Side-chain swaps in a minibinder for an Oscillatoriales WD repeat-containing protein

The starting design is a minibinder of 92 residues: SEEERRDDEFLIRVAFGKLLRAYLRAKWTGSEAARRRVRELLEQGKRYLEEVEGAGVTLETILEAARQFLRLFPSVPDAPRVVRMLLTLYLS

Its target is this sequence from an Oscillatoriales WD repeat-containing protein, possibly a single domain: MKKSKVGHNNPYDRSLQTLARAITLSEGDFSLILVRCNSPELREEILQKFKAEYPVEYQELALENFTDTLYSSINQNLNNRFPKALMVKSLESVNTLDKVLTTANLVRNNFLNFHFPLVLWVTDEIHKKLIRLAPDLQSWASSGISFEPKYA

This is the structural model for those sequences.
């Protein structure tokens, strides 16, 4: 894709450009995109840059520690309004994450009702849990984008 | 560059995944509207592959992305079907 000609010297620009392209390519239909980032602080920094510098429309959902089901939490947050894309973050804060993931795997077909890309931000540890506890849902995921702290 | 090739492969896998999930939805619902959407996405996927080829992505890269996609979905029998449908349309 050639339309992103911004002259950014940001160390994350290539990964952000790829994320923007993946979201744009997935517009209008359900896709599950995994983004690996181990640092909540870095994640928020990256999301701030993404919103400021990339022309991609999306909403964010930060999960609460008491979240009991992933699909219902997303569906309630949407309140009958479908975004162009949804960034789901803070899985690492969920108290009953194992149960949330096994339940998401069991009811995974409900996600097919979404008509937008779902971008799920995960740590490496959560990604391992997703593979173990939600293997069928995880098999639908496109992974390959990660953000790690750079030297400074 | 190698990093650009990996990004191209990733985005092509996203395109296959989008089609697969639409195909699964059509099977799950049985709806004619969902089947029509699959046909629309096949055409969109073909145009996307033509666009990336025009931008310099090689056929080898597209085929490698397809192989990677199938390795990620080994227990999804519709994944090979979706890949075949799109590649057949693109190469025709």
């Amino acid at each position: 894709m050639k339309k992103s000609k911004v002259g950014h010297n940001n160390p994350y620009d290539r990964s952000l450009q790829t994320l923007a392209r993946a979201i744009t390519l997935s517009e209008g239909d359900f896709s599950l995109i995994l983004v690996r980032c181990n640092s909540p602080e870095l994640r928020e920094e990256i999301l701030q840059k993404f919103k400021a510098e990339y022309p991609v429309e999306y909403q964010e959902l930060a999960l609460e520690n008491f979240t009991d089901t992933l699909y219902s939490s997303i569906n309630q947050n949407l309140n009958n309004r479908f975004p162009k894309a949804l960034m789901v973050k803070s899985l690492e804060s969920v108290n009953t994450l194992d149960k949330v993931l096994t339940t998401a795997n069991l009811v995974r077909n409900n996600f097919l009702n979404f008509h937008f890309p779902l971008v799920l931000w995960v740590t490496d540890e959560i990604h391992k849990k997703l593979i173990r506890l939600a293997p069928d849902l995880q098999s639908w995921a496109s992974s390959g984008i990660s953000f790690e702290p750079k030297y400074a | 560059s190698e990093e650009e090739r990996r990004d191209d492969e990733f985005l092509i896998r996203v395109a296959f995944g989008k089609l697969l999930r639409a195909y699964l939805r059509a099977k799950w619902t049985g709806s004619e509207a969902a089947r029509r959407r699959v046909r629309e996405l096949l055409e969109q996927g073909k145009r996307y592959l033509e666009e990336v080829e025009g931008a310099g992505v090689t056929l080898e890269t597209i085929l490698e992305a397809a192989r990677q996609f199938l390795r990620l979905f080994p227990s999804v029998p519709d994944a090979p079907r979706v890949v075949r449908m799109l590649l057949t349309l693109y190469l025709s």

The binder lays its first helix across the target. At one end, binder E3 and D7 pair with target R14. Binder F10, L11 and V14 follow with nonpolar contacts, K18 and R21 hydrogen-bond to the target backbone, and R25 and W28 lie around target L112. From the second helix, binder R37 and L41 reach target D29, and Y48 meets target L25. All structures and outcomes here come from computed predictions, with no affinity measured.

Do L41V and T58S strengthen the binding of the starting design to the target?

Prediction: Yes, they strengthen it greatly, and this mutant becomes the running best. Binder L41 rests against target D29, whereas the shorter valine hardly reaches it. Loop position 58 makes no lasting target contact as either residue. Elsewhere, binder E4 gains a salt bridge to target R14. Less hydrocarbon beside the charged D29 may help, but neither swap can be credited alone.

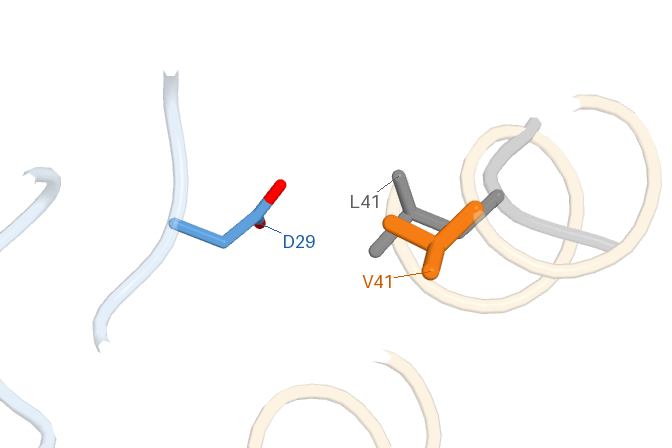
L41V beside target D29, with the old side chain in gray, the new one in orange and the target in blue. Dashes in these pictures mark polar contacts in a single prediction; the text follows the consensus of the predictions, so the two can differ.

How is the thermodynamic favourability of binding affected by V14H and R37Y?

Prediction: It goes down sharply. In the running best, binder V14 touches target L25 and binder R37 forms a salt bridge with target D29. The mutant cannot be placed reliably on the target, so its contacts are unknown. Added bulk at position 14 and lost charge at 37 are both plausible causes.

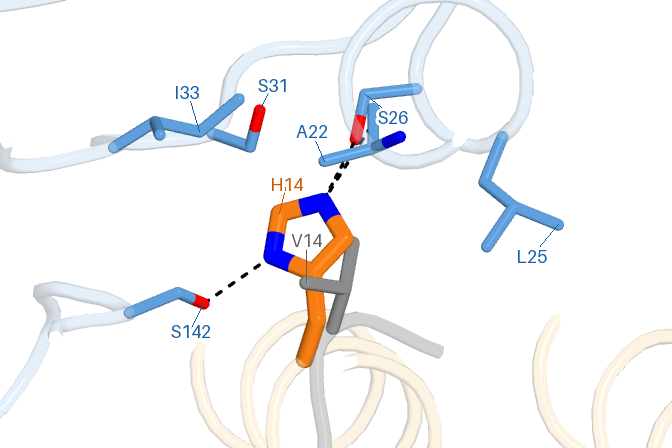
V14H among target A22, L25, S26, S31, I33 and S142.

Does R25M compromise recognition of the target?

Prediction: Yes, recognition is compromised. On the first helix, binder R25 lies along target L112 and H115, hydrogen-bonding to H115 and to the backbone of L112. Methionine keeps only the nonpolar contact with L112, which suggests that the arginine's polar tip matters.

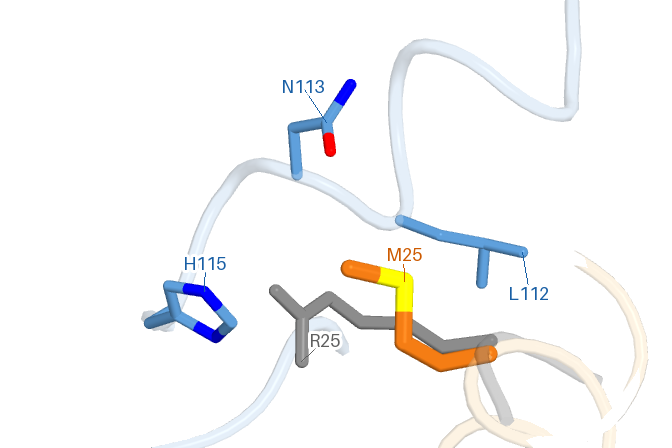
R25M with target L112, N113 and H115.

Does R37N leave the binder binding the target better or worse than the running best?

Prediction: Much worse. Asparagine still hydrogen-bonds to target D29 from the second helix, but a neutral amide cannot replace the salt bridge. Binder K18 also loses its salt bridge to D29, so the cost probably reflects a wider loss of charge pairing at this acidic loop.

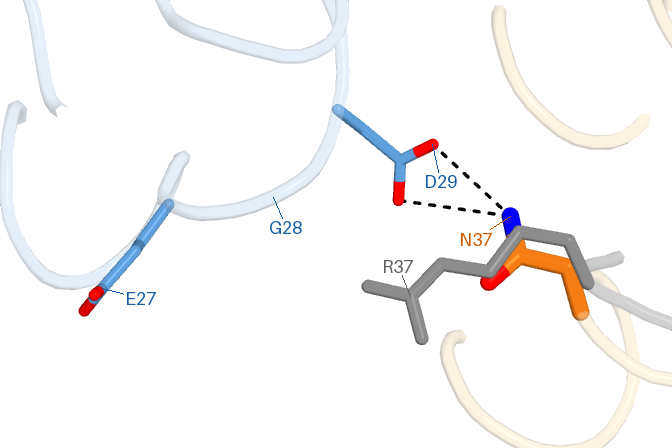
R37N beside target E27, G28 and D29.

Does K18H strengthen binding to the target?

Prediction: No, binding gets weaker. Binder K18, midway along the first helix, pairs with the charge of target D29 and hydrogen-bonds to the backbone of target L25 and E27. Histidine keeps the L25 bond, loses the E27 bond and trades the salt bridge for a hydrogen bond. Nearby contacts shift, with binder R37 taking up the E27 backbone, but a shorter, mostly neutral side chain seems a poorer match here.

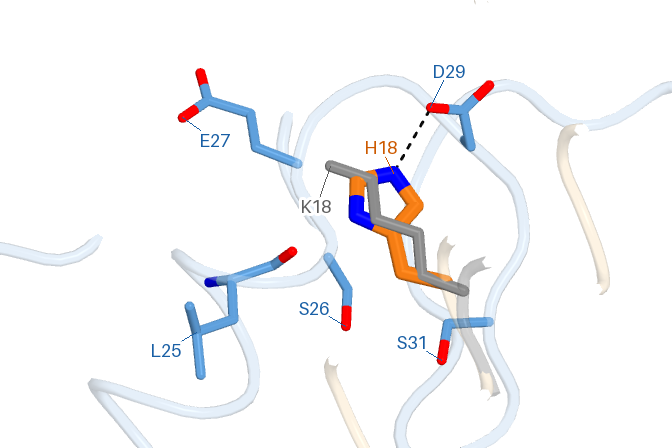
K18H with target L25, S26, E27, D29 and S31.

What does R25S do to the thermodynamic favourability of binding?

Prediction: It goes down. Serine only grazes target L112 and gives up the arginine's hydrogen bonds to that residue's backbone and to target H115. Methionine offers length without a hydrogen-bond donor and serine the reverse, so this position appears to want both.

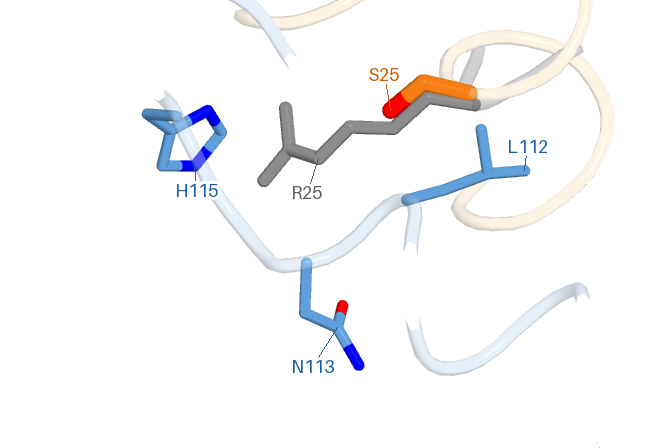
R25S near target L112, N113 and H115.

Does R37K compromise recognition of the target?

Prediction: Yes, severely. Lysine retains the salt bridge to target D29 and also sits closely against it, so the contacts do not explain the drop. Arginine's longer reach or flat guanidinium group may matter, since positive charge alone appears insufficient.

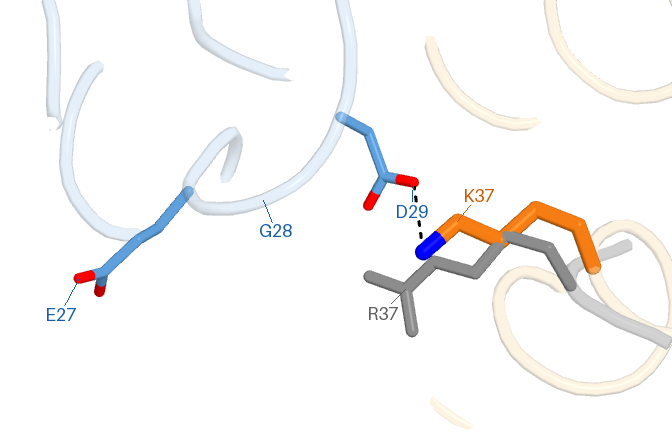
R37K with target E27, G28 and D29.

Is binding better or worse than the running best with Y48R?

Prediction: Far worse. Tyrosine and arginine both contact target L25 from the second helix, and the mutant even adds contacts from binder L11 to target L25 and from binder V14 to target A22. These give no clear cause. One possibility is that an aromatic ring covers the leucine better than a flexible, charged chain does.

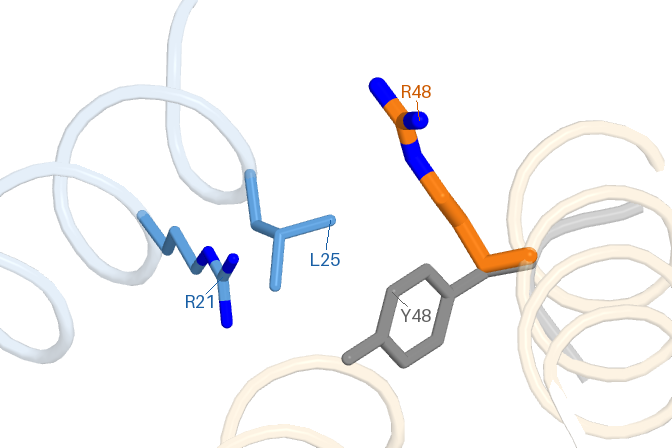
Y48R beside target R21 and L25.

Do D7Q and L11I strengthen binding to the target?

Prediction: No, binding gets much weaker. Early in the first helix, glutamine keeps the hydrogen bond from binder position 7 to target T18 but loses the salt bridge to target R14. Isoleucine touches target T18, R21 and A22, as leucine does. Binder D8 gains a salt bridge to target R21, while binder F10 loses touch with target A22. The missing charge may be responsible, though isoleucine's branching is also less suited to a helix.

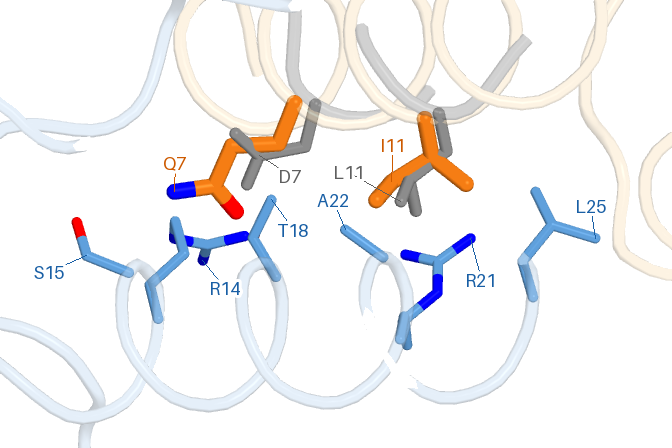
D7Q and L11I with target R14, S15, T18, R21, A22 and L25.

How do F10Y and R13N affect the thermodynamic favourability of binding?

Prediction: It goes down. On the first helix, binder F10 nestles between target T18 and A22 and the stretch from S142 to I145. Tyrosine keeps these contacts except for S143. Binder R13 hydrogen-bonds to the S143 backbone, whereas the shorter asparagine only brushes target S142. Binder L72 gains contact with S142, but the lost hold on S143, which involves both swaps, may outweigh it.

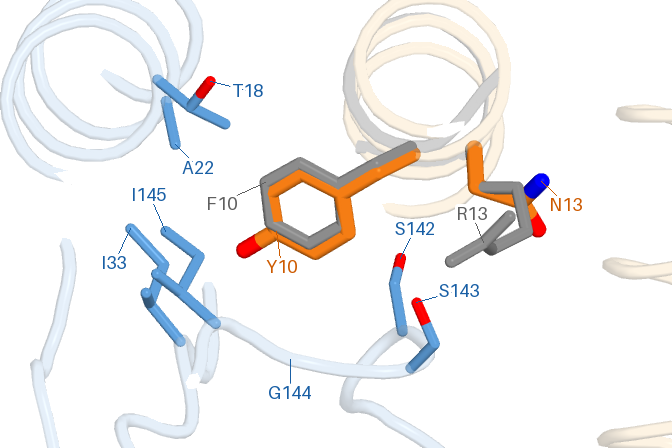
F10Y and R13N with target T18, A22, I33 and S142 through I145.

Do V14H and R21Y compromise recognition of the target?

Prediction: Yes, recognition suffers greatly. Both swaps lie in the first helix. Histidine exchanges the valine's contact with target L25 for contacts with target A22, S26, I33 and S142, including hydrogen bonds. Tyrosine stays against target F30, S31 and W140 and keeps the arginine's bond to the W140 backbone, but not those to F30 and S31. Binder F10, K18 and R25 also lose contacts, hinting that the helix sits differently. V14H is a suspect, having also featured in a large drop with R37Y, but it is not tested alone.

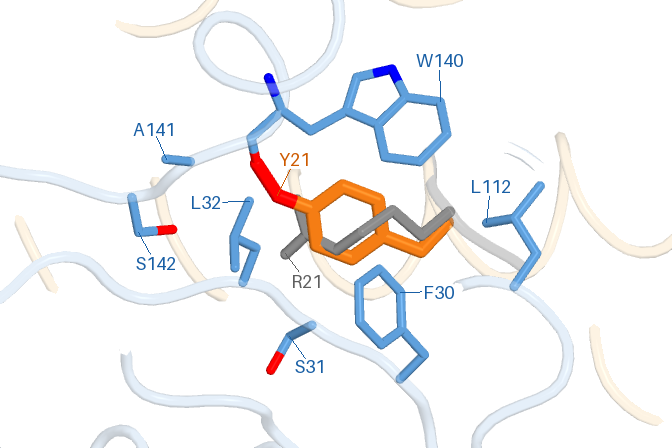
Binder R21Y among target F30, S31, L112 and W140.

Do W28H and R37N leave binding better or worse than the running best?

Prediction: Much worse. Late in the first helix, binder W28 spans target N109, L112 and N113, while the smaller histidine scarcely reaches N109. Binder positions 37 and 18 again lose their salt bridges to target D29, although binder R25 gains one, and binder L24 parts from target W140. R37N causes a large drop by itself, so the separate cost of W28H is uncertain.

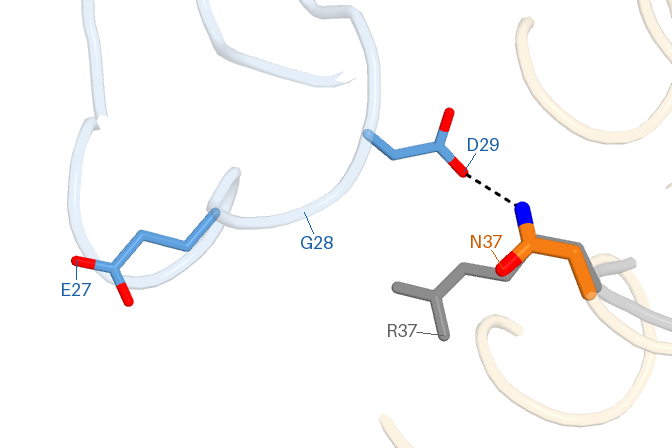
R37N next to target E27, G28 and D29.

Does the binder swap R21F strengthen binding to the target?

Prediction: Yes, it strengthens binding, and this mutant becomes the running best, keeping L41V and T58S. Phenylalanine gives up the arginine's hydrogen bonds to target S31 and the backbone of target F30 and W140, yet stays against those residues and adds target L112. Binder S75 gains a hydrogen bond to target S139, and binder E4 loses its salt bridge to target R14. A nonpolar ring plausibly suits this largely hydrophobic patch. The similar tyrosine fares poorly, but its hydroxyl or the accompanying V14H could account for that.

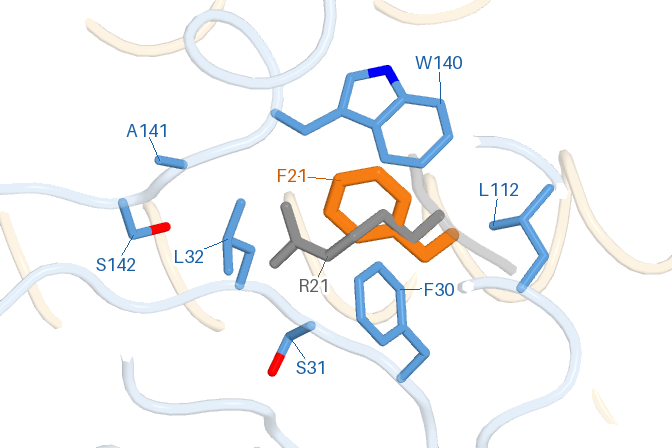
Binder R21F among target F30, S31, L112 and W140.

How is the thermodynamic favourability of binding affected by D7N and A15I?

Prediction: It goes down from that of the new running best. On the first helix, asparagine still touches target T18 but loses the hydrogen bond to it and the salt bridge to target R14. Isoleucine settles against target L25, which alanine hardly reaches, while binder V14 shifts from L25 to target A22. As with D7Q, the result fits a need for negative charge at position 7, though the paired swap prevents a firm conclusion.

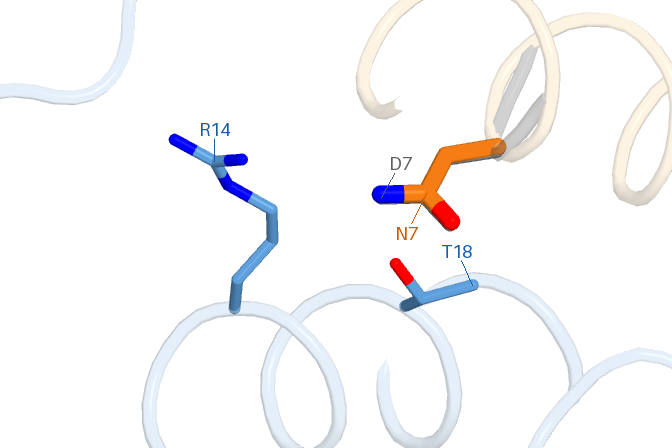
D7N beside target R14 and T18.

Do R25H and R37Y compromise recognition of the target?

Prediction: Yes, recognition is compromised. Histidine stays against target L112 and hydrogen-bonds to target N113, but loses the arginine's bonds to H115 and the L112 backbone. Tyrosine replaces the salt bridge with hydrogen bonds to target D29 and the backbone of target G28. Binder K18 also lets go of target E27, and binder W28 of target L112. The new bonds apparently do not make up for what the arginines provide.

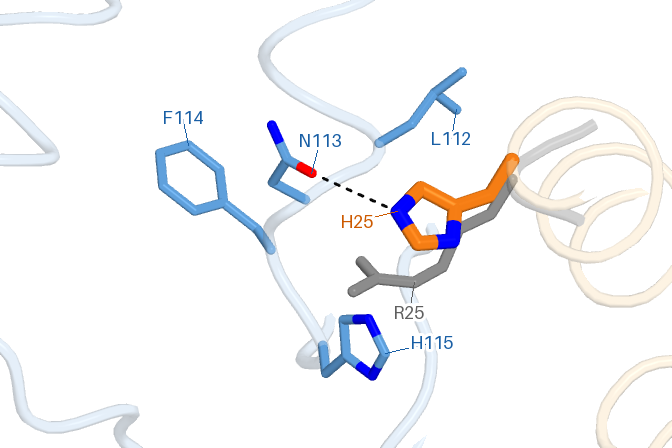
R25H with target L112, N113, F114 and H115.

The best design overall carries R21F, L41V and T58S. It has a confidently modelled interface and is predicted to bind far better than the starting design.

Its sequence is: SEEERRDDEFLIRVAFGKLLFAYLRAKWTGSEAARRRVREVLEQGKRYLEEVEGAGVSLETILEAARQFLRLFPSVPDAPRVVRMLLTLYLS

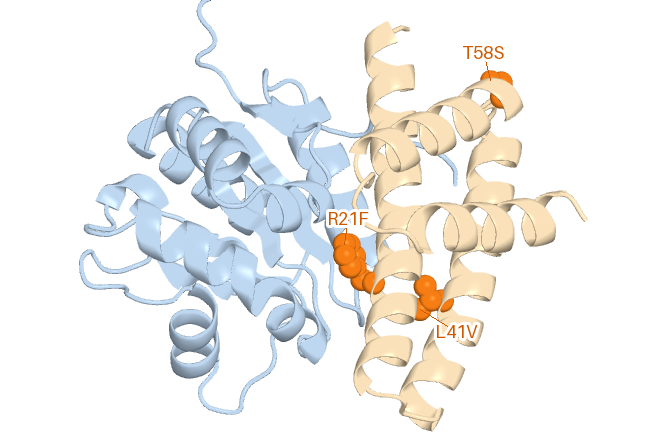
The final complex, with the target in pale blue, the binder in pale orange and the side chains changed by R21F, L41V and T58S as orange spheres.

What does this target want from a binder? Around target D29, the predictions favor arginine at binder position 37 and lysine at 18. They favor phenylalanine at binder position 21 against target F30, L112 and W140, tyrosine at 48 against target L25, and a long hydrogen-bond donor such as arginine at 25 for target L112 and H115. With less certainty, because the swaps come in pairs, they support binder D7 opposite target R14, F10 and R13 beside target S143, a compact V14, a broad ring at 28, and V41 together with S58.

The predictions weigh most heavily against replacing binder R37, even with lysine, and against arginine at 48. They also disfavor histidine at 18, short or nonpolar side chains at 25 and, more tentatively, histidine at 14 or a neutral amide at 7.